Side-chain swaps in a minibinder against a Nocardiaceae G39P-domain protein

The target is a protein from Nocardiaceae that contains a replicative helicase inhibitor G39P N-terminal domain. The sequence used here may represent only one domain of it.

Target sequence: MTTYEVAQRALALAALLDSRLENVEEPAVIQAWASCFDGEDVFTEEALAAVRAHYKKPNPFPVKPGDILAHVKKLPYNSSPERVMAFLARWSQYPYSDAIFRLTGQQFKPTYPTPPGIHGDAAKEAEFHRAEHVAWIKANGHQLVAAAMSNPIPILALE

Starting binder sequence: MSLEELRKEWKKLYRKAKKEAKKSLEAFMFLEDVHNSLRYFFAIAKRAKSKEDYKKIYRYFLANMFEYYAEGFKYYFSEELAEELIEILEKLK

Structure prediction before any mutation:
Amino acid sequence: MTTYEVAQRALALAALLDSRLENVEEPAVIQAWASCFDGEDVFTEEALAAVRAHYKKPNPFPVKPGDILAHVKKLPYNSSPERVMAFLARWSQYPYSDAIFRLTGQQFKPTYPTPPGIHGDAAKEAEFHRAEHVAWIKANGHQLVAAAMSNPIPILALE
Amino acid sequence: MSLEELRKEWKKLYRKAKKEAKKSLEAFMFLEDVHNSLRYFFAIAKRAKSKEDYKKIYRYFLANMFEYYAEGFKYYFSEELAEELIEILEKLK
């Protein structure tokens, strides 16, 4: 679902909860909100939950895109398939990190020795293992998402 | 054995394996993968609130990796070090 569709859904819900919000159906308004979500991994059900949480406060200000972003940044990465996919994409270039293991319980297994012409060159080996890692994530995407959703530990933003 | 005692036994085994891992980059990288995973496991397992919670954590993080760690130790190091690892992993169940 596009950031436009996420913004559209979030604004629609917010307007039902807050009569101070006007022009929420205007394409320019929706696009302005959507532009705040670009590159931020905001998904529809998370944005809707953020709007609901905002209006559970007594006397809230009208909701802003930043309120949705603040809520989403606190969500565990294993709380939805879309969030898991965003995490996998973020960590795809780091074959030696344990981040995906922590999320999924699944360990990437780099090929050793690396092929002739690469073996013994640390930079080329790292590039080879990055490509293997991306391929492993692509080939096992279903399994990695399912594993992450079964993870008993909430995975928050790594520090 | 307590969880903390098993963590200490792992640290002893890790030091032995690290000495042998000087033989190859592949052995060193494998050992660091095991080390990072077990370090994470020990950190989260000590926060388990019940036996059931601990078993969920073990099943999720270690049960599926048990054979991989054991076979890797046999391949890169020695059968003796692999048997020590297997003993620790069995006691963690």

The site combines a helical stretch of the target around Phe101 and Arg102, the loop that follows from Gly105 through Tyr112, and a later segment from Ala147 to Ile153. The binder, a 93-residue miniprotein, meets it with its second and third helices. Residues numbered above 93 always belong to the target.

The structures and binding outcomes described here all come from computation, and none has been measured. Each mutant is made from the best design so far, the incumbent, and is compared with it.

1. Y68F removes the hydroxyl from binder Tyr68, which lies in the third helix against target Lys109. Computed binding stays about level, and the starting design remains the incumbent. Phe68 keeps the lysine contact, suggesting that the ring is sufficient there. Elsewhere, binder Tyr76 takes over from Met29 against target Tyr112.

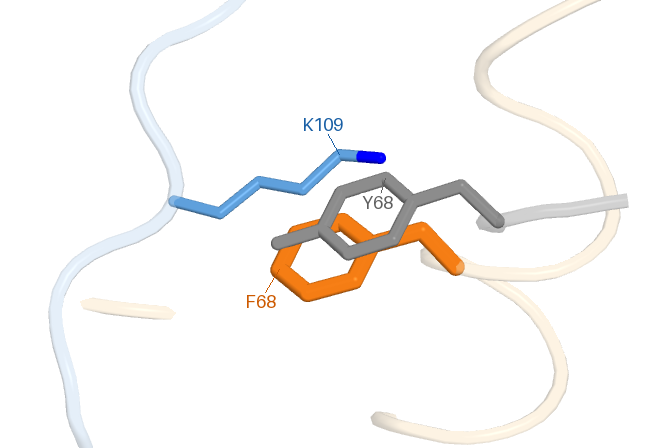
Y68F beside target Lys109, with the old side chain in gray, the new one in orange and the target in blue. Here and below, any dashes link polar atoms that lie close in one sampled model; some don't hold up in repeat predictions, and the text doesn't count them.

2. Y60F alters a third-helix tyrosine that hydrogen-bonds to the target backbone at Leu103, Thr104 and Ala147, and also touches Gly105 and Ser150 through Pro152. Computed binding goes up, and the mutant becomes the incumbent. Phe60 gives up the hydrogen bonds but keeps the same neighbors, and now nestles against Leu103 too. Burying a hydroxyl means stripping it of water, and those bonds may not have repaid the cost.

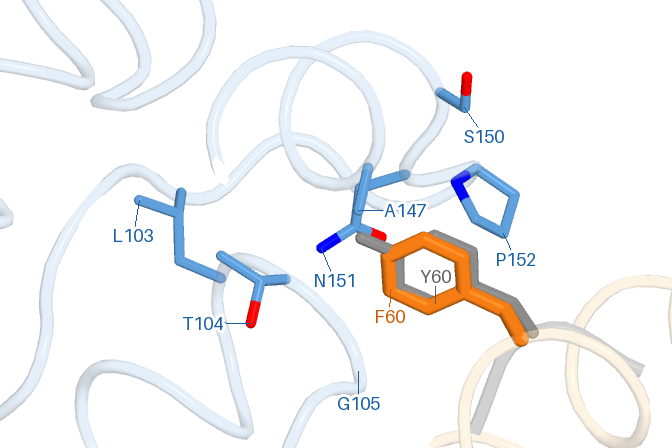
Y60F among target Leu103, Thr104, Gly105, Ala147, Ser150, Asn151 and Pro152.

3. In the binder's second helix, Y40T shortens a residue that rests on target Arg102. Computed binding goes down, so Tyr40 stays. Thr40 still reaches Arg102, touches Phe101 and forms a hydrogen bond to Asp98, while binder Asn36 loses its contact with Asp98. These contacts do not readily explain the decline, although a broad ring may cover the arginine better than a small branched side chain can.

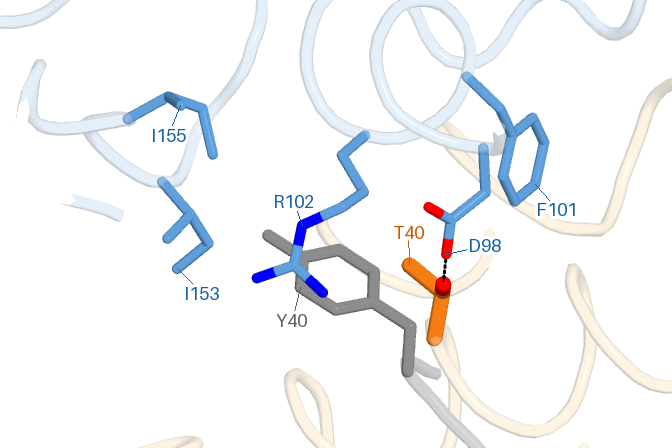
Y40T with target Asp98, Phe101, Arg102, Ile153 and Ile155.

4. R7K, F60A and M65G come together. Binder Arg7, in the first helix, has no lasting contact with the target. In the third helix, Phe60 sits between the target's Leu103–Gly105 and Ala147–Pro152 stretches, and Met65 touches Gln107. Computed binding goes down sharply, and the swaps are discarded. The mutant cannot be placed reliably on the target. Loss of the Phe60 ring is a plausible cause, but glycine may also loosen the helix, and the effects cannot be separated.

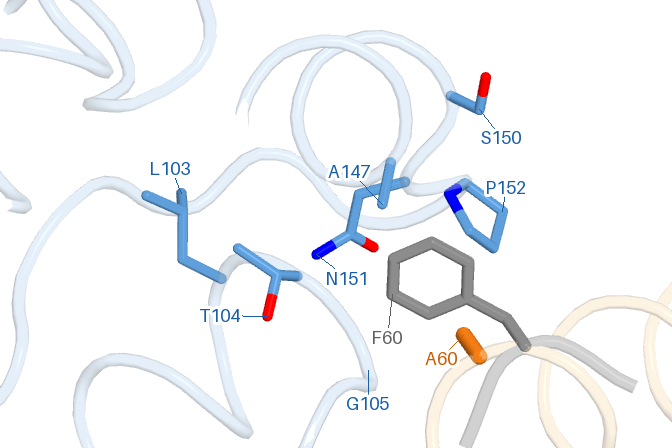
F60A laid onto the incumbent's pose, with target Leu103 to Gly105, Ala147 and Ser150 to Pro152.

5. The next mutant combines I44L, F60Y and M65T. Binder Ile44, in the second helix, touches target Ile153, while Phe60 occupies its niche by Thr104 and Ala147, and Met65 meets Gln107. The incumbent holds, as computed binding goes far down. No dependable arrangement of the complex emerges. Since the starting design accommodates Tyr60, that reversal alone seems insufficient, and the reshaped side chain at 44 or 65 probably contributes.

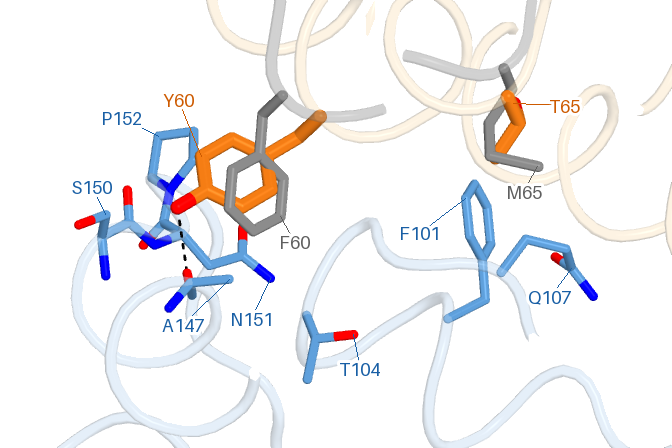
F60Y and M65T near target Phe101, Thr104, Gln107, Ala147 and Ser150 to Pro152.

6. D33E lengthens an acidic side chain in the second helix that only grazes target Gln107 and Pro110. There is no appreciable change in computed binding, and Asp33 is retained. Glu33 settles against Gln107, but extra reach with the same charge appears to be worth little.

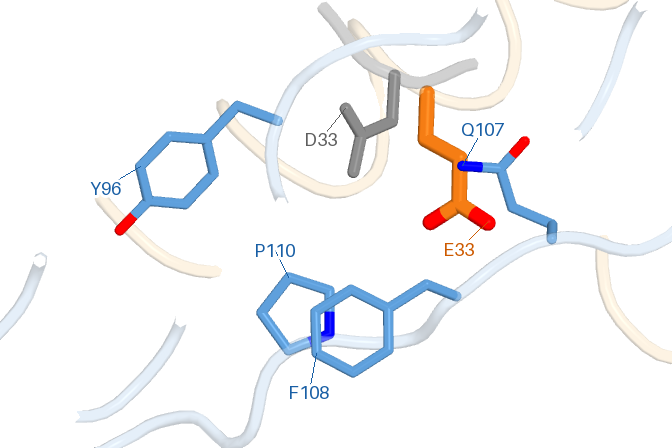
D33E beside target Tyr96, Gln107, Phe108 and Pro110.

7. F61H changes the ring of binder Phe61, which projects from the third helix onto target Phe101 and Arg102. Computed binding goes down steeply, and the swap is dropped. The modelled complex is too uncertain for new contacts to be read. Histidine is smaller and more polar than phenylalanine, so this patch probably needs a larger, more hydrophobic ring.

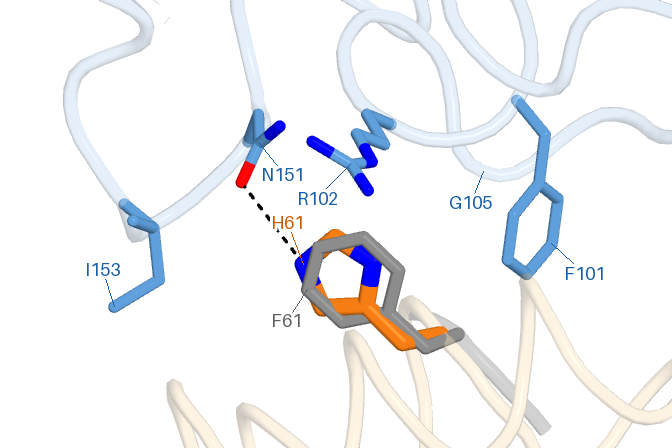
F61H with target Phe101, Arg102, Gly105, Asn151 and Ile153.

8. S37Y in the second helix accompanies F61N and Y69H in the third. Binder Ser37 touches target Phe101, both Ser37 and Tyr69 hydrogen-bond to Gln107, and Phe61 covers Phe101 and Arg102. With these swaps computed binding goes down by a wide margin, and none is kept. Again the binder finds no convincing position. Removing the ring at 61 is a likely cause, given the histidine result, though crowding at 37 or the change at 69 could add to it.

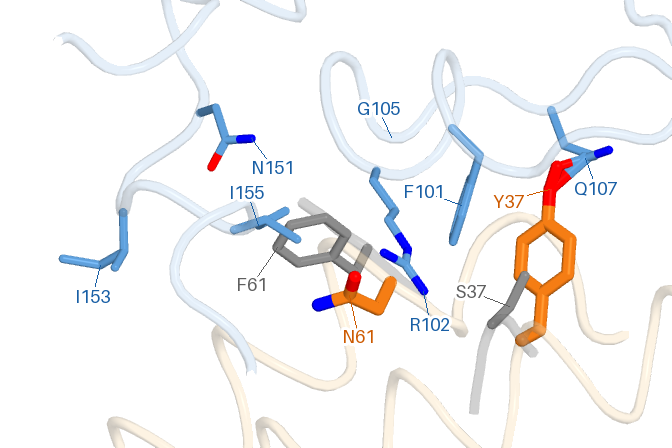
F61N and S37Y among target Phe101, Arg102, Gly105, Gln107, Asn151 and Ile153.

9. F61Y adds a hydroxyl to the binder ring that lies over target Phe101 and Arg102. This time computed binding goes up, giving a new incumbent. Tyr61 preserves both contacts, touches Gly105, and hydrogen-bonds to Asn151 and the backbone of Arg102. Polarity seems welcome here when it comes at the tip of an intact six-membered ring and finds partners. The neighboring positions 60 and 61 thus have opposite predicted preferences for the same hydroxyl.

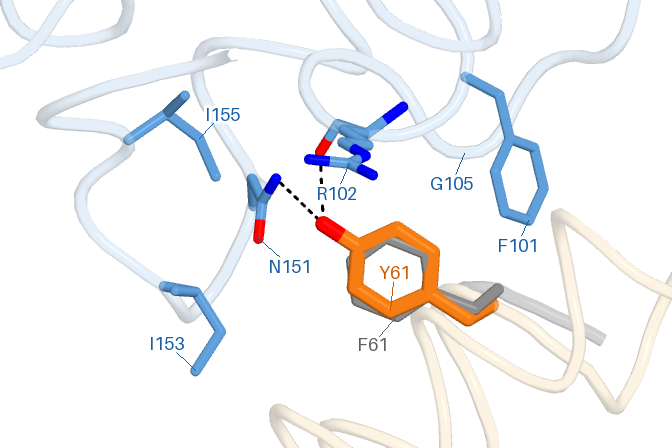
F61Y with target Phe101, Arg102, Gly105, Asn151, Ile153 and Ile155.

10. D33Q and S37V in the second helix are joined by I57Y in the third. In the incumbent, Asp33 has a backbone hydrogen bond with target Gln107, Ser37 bonds to Gln107 and touches Phe101, and Ile57 meets Ile153. Computed binding goes up, and all three swaps carry forward. Gln33 lies along Gln107 and hydrogen-bonds to the backbone of Phe108. Val37 keeps the Phe101 contact without the polar bond, and Tyr57 spans Pro152 and Ile153. Better nonpolar coverage and the bond to the loop may both help, but no swap can be credited alone.

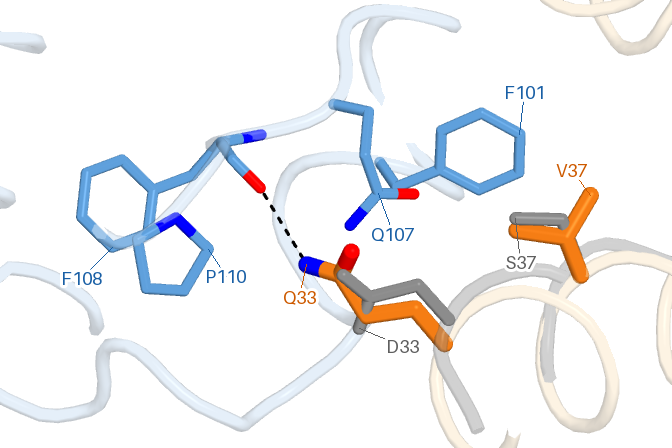
D33Q and S37V beside target Phe101, Gln107, Phe108 and Pro110.

11. Y76F takes the hydroxyl from a third-helix residue that just brushes target Tyr112. Computed binding hardly moves, so the incumbent keeps Tyr76. Phe76 makes fuller contact with Tyr112, and binder Leu25 and Glu26 gain contacts with target Ala122 and Thr114, respectively. Binder Lys56 parts from Pro152, however, so gains at one end of the interface may be offset at the other.

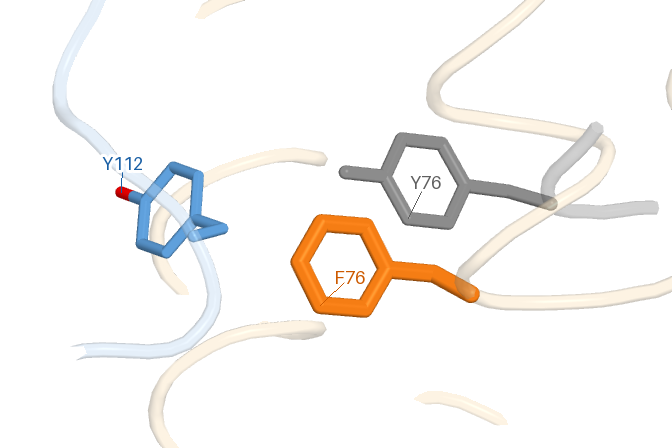
Y76F next to target Tyr112.

12. Y40R, Y57Q and Y61F replace three binder tyrosines. Tyr40 rests on target Arg102, Tyr57 covers Pro152 and Ile153, and Tyr61 lies by Phe101 while bonding to Asn151 and the Arg102 backbone. Computed binding goes down heavily, and the tyrosines stay. Arg40 forms a salt bridge with Asp98 but brings its positive charge close to Arg102. Gln57 scarcely reaches Ile153, and Phe61 lacks the hydrogen bonds. Repulsion, reduced packing and lost bonds probably outweigh the salt bridge, in unknown proportions.

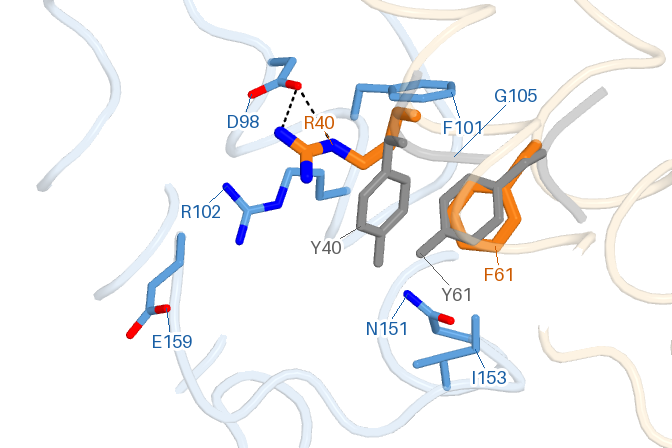
Y61F and Y40R with target Asp98, Phe101, Arg102, Asn151 and Ile153.

13. Y40F removes only the hydroxyl from the binder ring on target Arg102. The result is essentially unchanged computed binding, and the incumbent stands. Phe40 makes the same contact. Read alongside the threonine mutant, this suggests that the ring is the useful part of Tyr40.

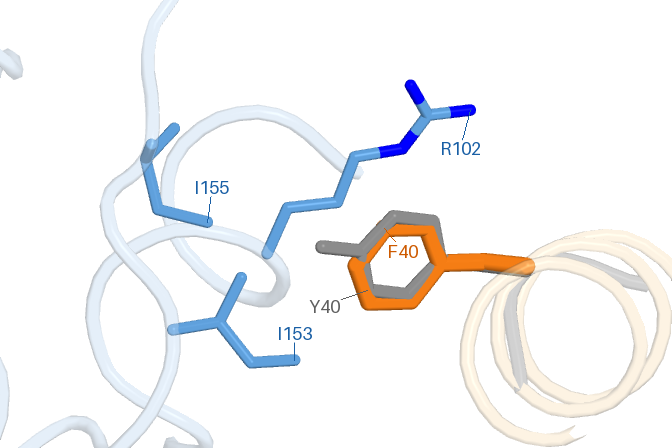
Y40F near target Arg102, Ile153 and Ile155.

14. I44E puts glutamate in place of the second-helix isoleucine that touches target Ile153. Computed binding goes down a long way, and Ile44 is kept. Glu44 still meets Ile153, as Tyr61 now does, so lost contact is not the evident cause. More likely, a carboxylate pays heavily for shedding water beside a hydrocarbon side chain that offers it no polar partner.

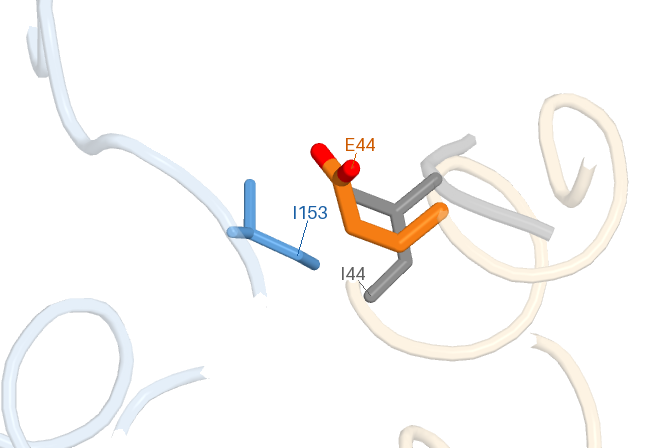
I44E next to target Ile153.

15. N36D converts an amide to an acid where the binder's second helix touches target Asp98. Computed binding is about the same, and Asn36 remains. Asp36 holds the contact despite the nearby like charge. Water or the neighboring target Arg102 may soften the repulsion, but the contacts do not settle this.

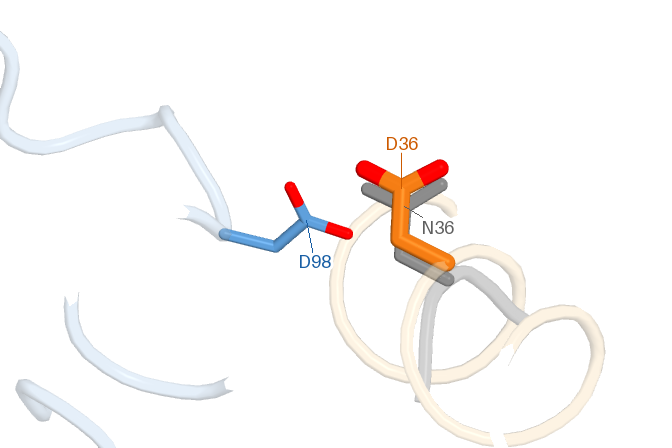
N36D beside target Asp98.

16. A43K in the second helix comes with N64P and M65N in the third. Binder Ala43 and Asn64 have no consistent target partners, while Met65 leans on Gln107. Computed binding goes up, and this mutant takes over as incumbent. Lys43 and Pro64 likewise make no regular contact, but Asn65 hydrogen-bonds to the backbone of target Gly105, and binder Tyr68 and Tyr69 close in on Gln107. The new bond may help, and proline, which usually strains a helix, may adjust the local geometry. The individual contributions remain unresolved.

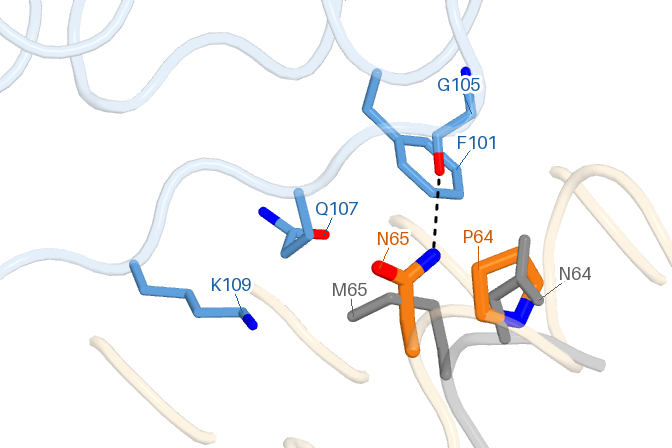
M65N and N64P with target Phe101, Gly105, Gln107 and Lys109.

This last mutant is the best design overall, with computed binding far above that of the start and a confidently predicted interface. It carries D33Q, S37V, A43K, I57Y, Y60F, F61Y, N64P and M65N.

Final binder sequence: MSLEELRKEWKKLYRKAKKEAKKSLEAFMFLEQVHNVLRYFFKIAKRAKSKEDYKKYYRFYLAPNFEYYAEGFKYYFSEELAEELIEILEKLK

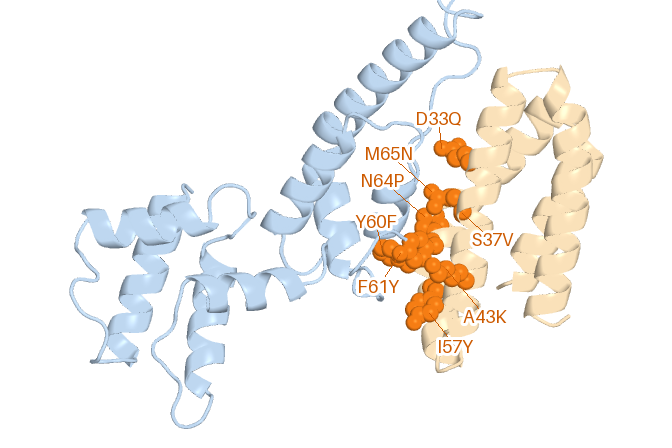
The whole final complex, with the target in pale blue, the binder in pale orange and the side chains that differ from the start as orange spheres.

The predictions favor a binder built around aromatic rings at positions 60 and 61. Phenylalanine is preferred to tyrosine at 60, between target Thr104, Ala147 and Pro152. Tyrosine is preferred at 61, where it covers Phe101 and Arg102 and finds hydrogen-bond partners. In support, binder position 40 favors a ring over Arg102, with or without a hydroxyl, and position 44 favors a nonpolar side chain such as isoleucine against Ile153.

Around this center, the predictions favor binder Val37 on Phe101, Tyr57 across Pro152 and Ile153, and the neutral amides Gln33 and Asn65 bonded to the backbone of the target loop, although these are supported only in combination. The hydroxyls at binder positions 68 and 76 appear optional, and 36 tolerates an acid.

The clearest things to avoid are histidine at 61, a negative charge at 44 and a small side chain such as threonine at 40. Combined swaps also caution against removing the ring at 60 or 61 and placing arginine beside target Arg102. An added hydrogen bond or salt bridge does not by itself raise predicted binding at this site, and polar contacts seem to help most when the aromatic packing is preserved.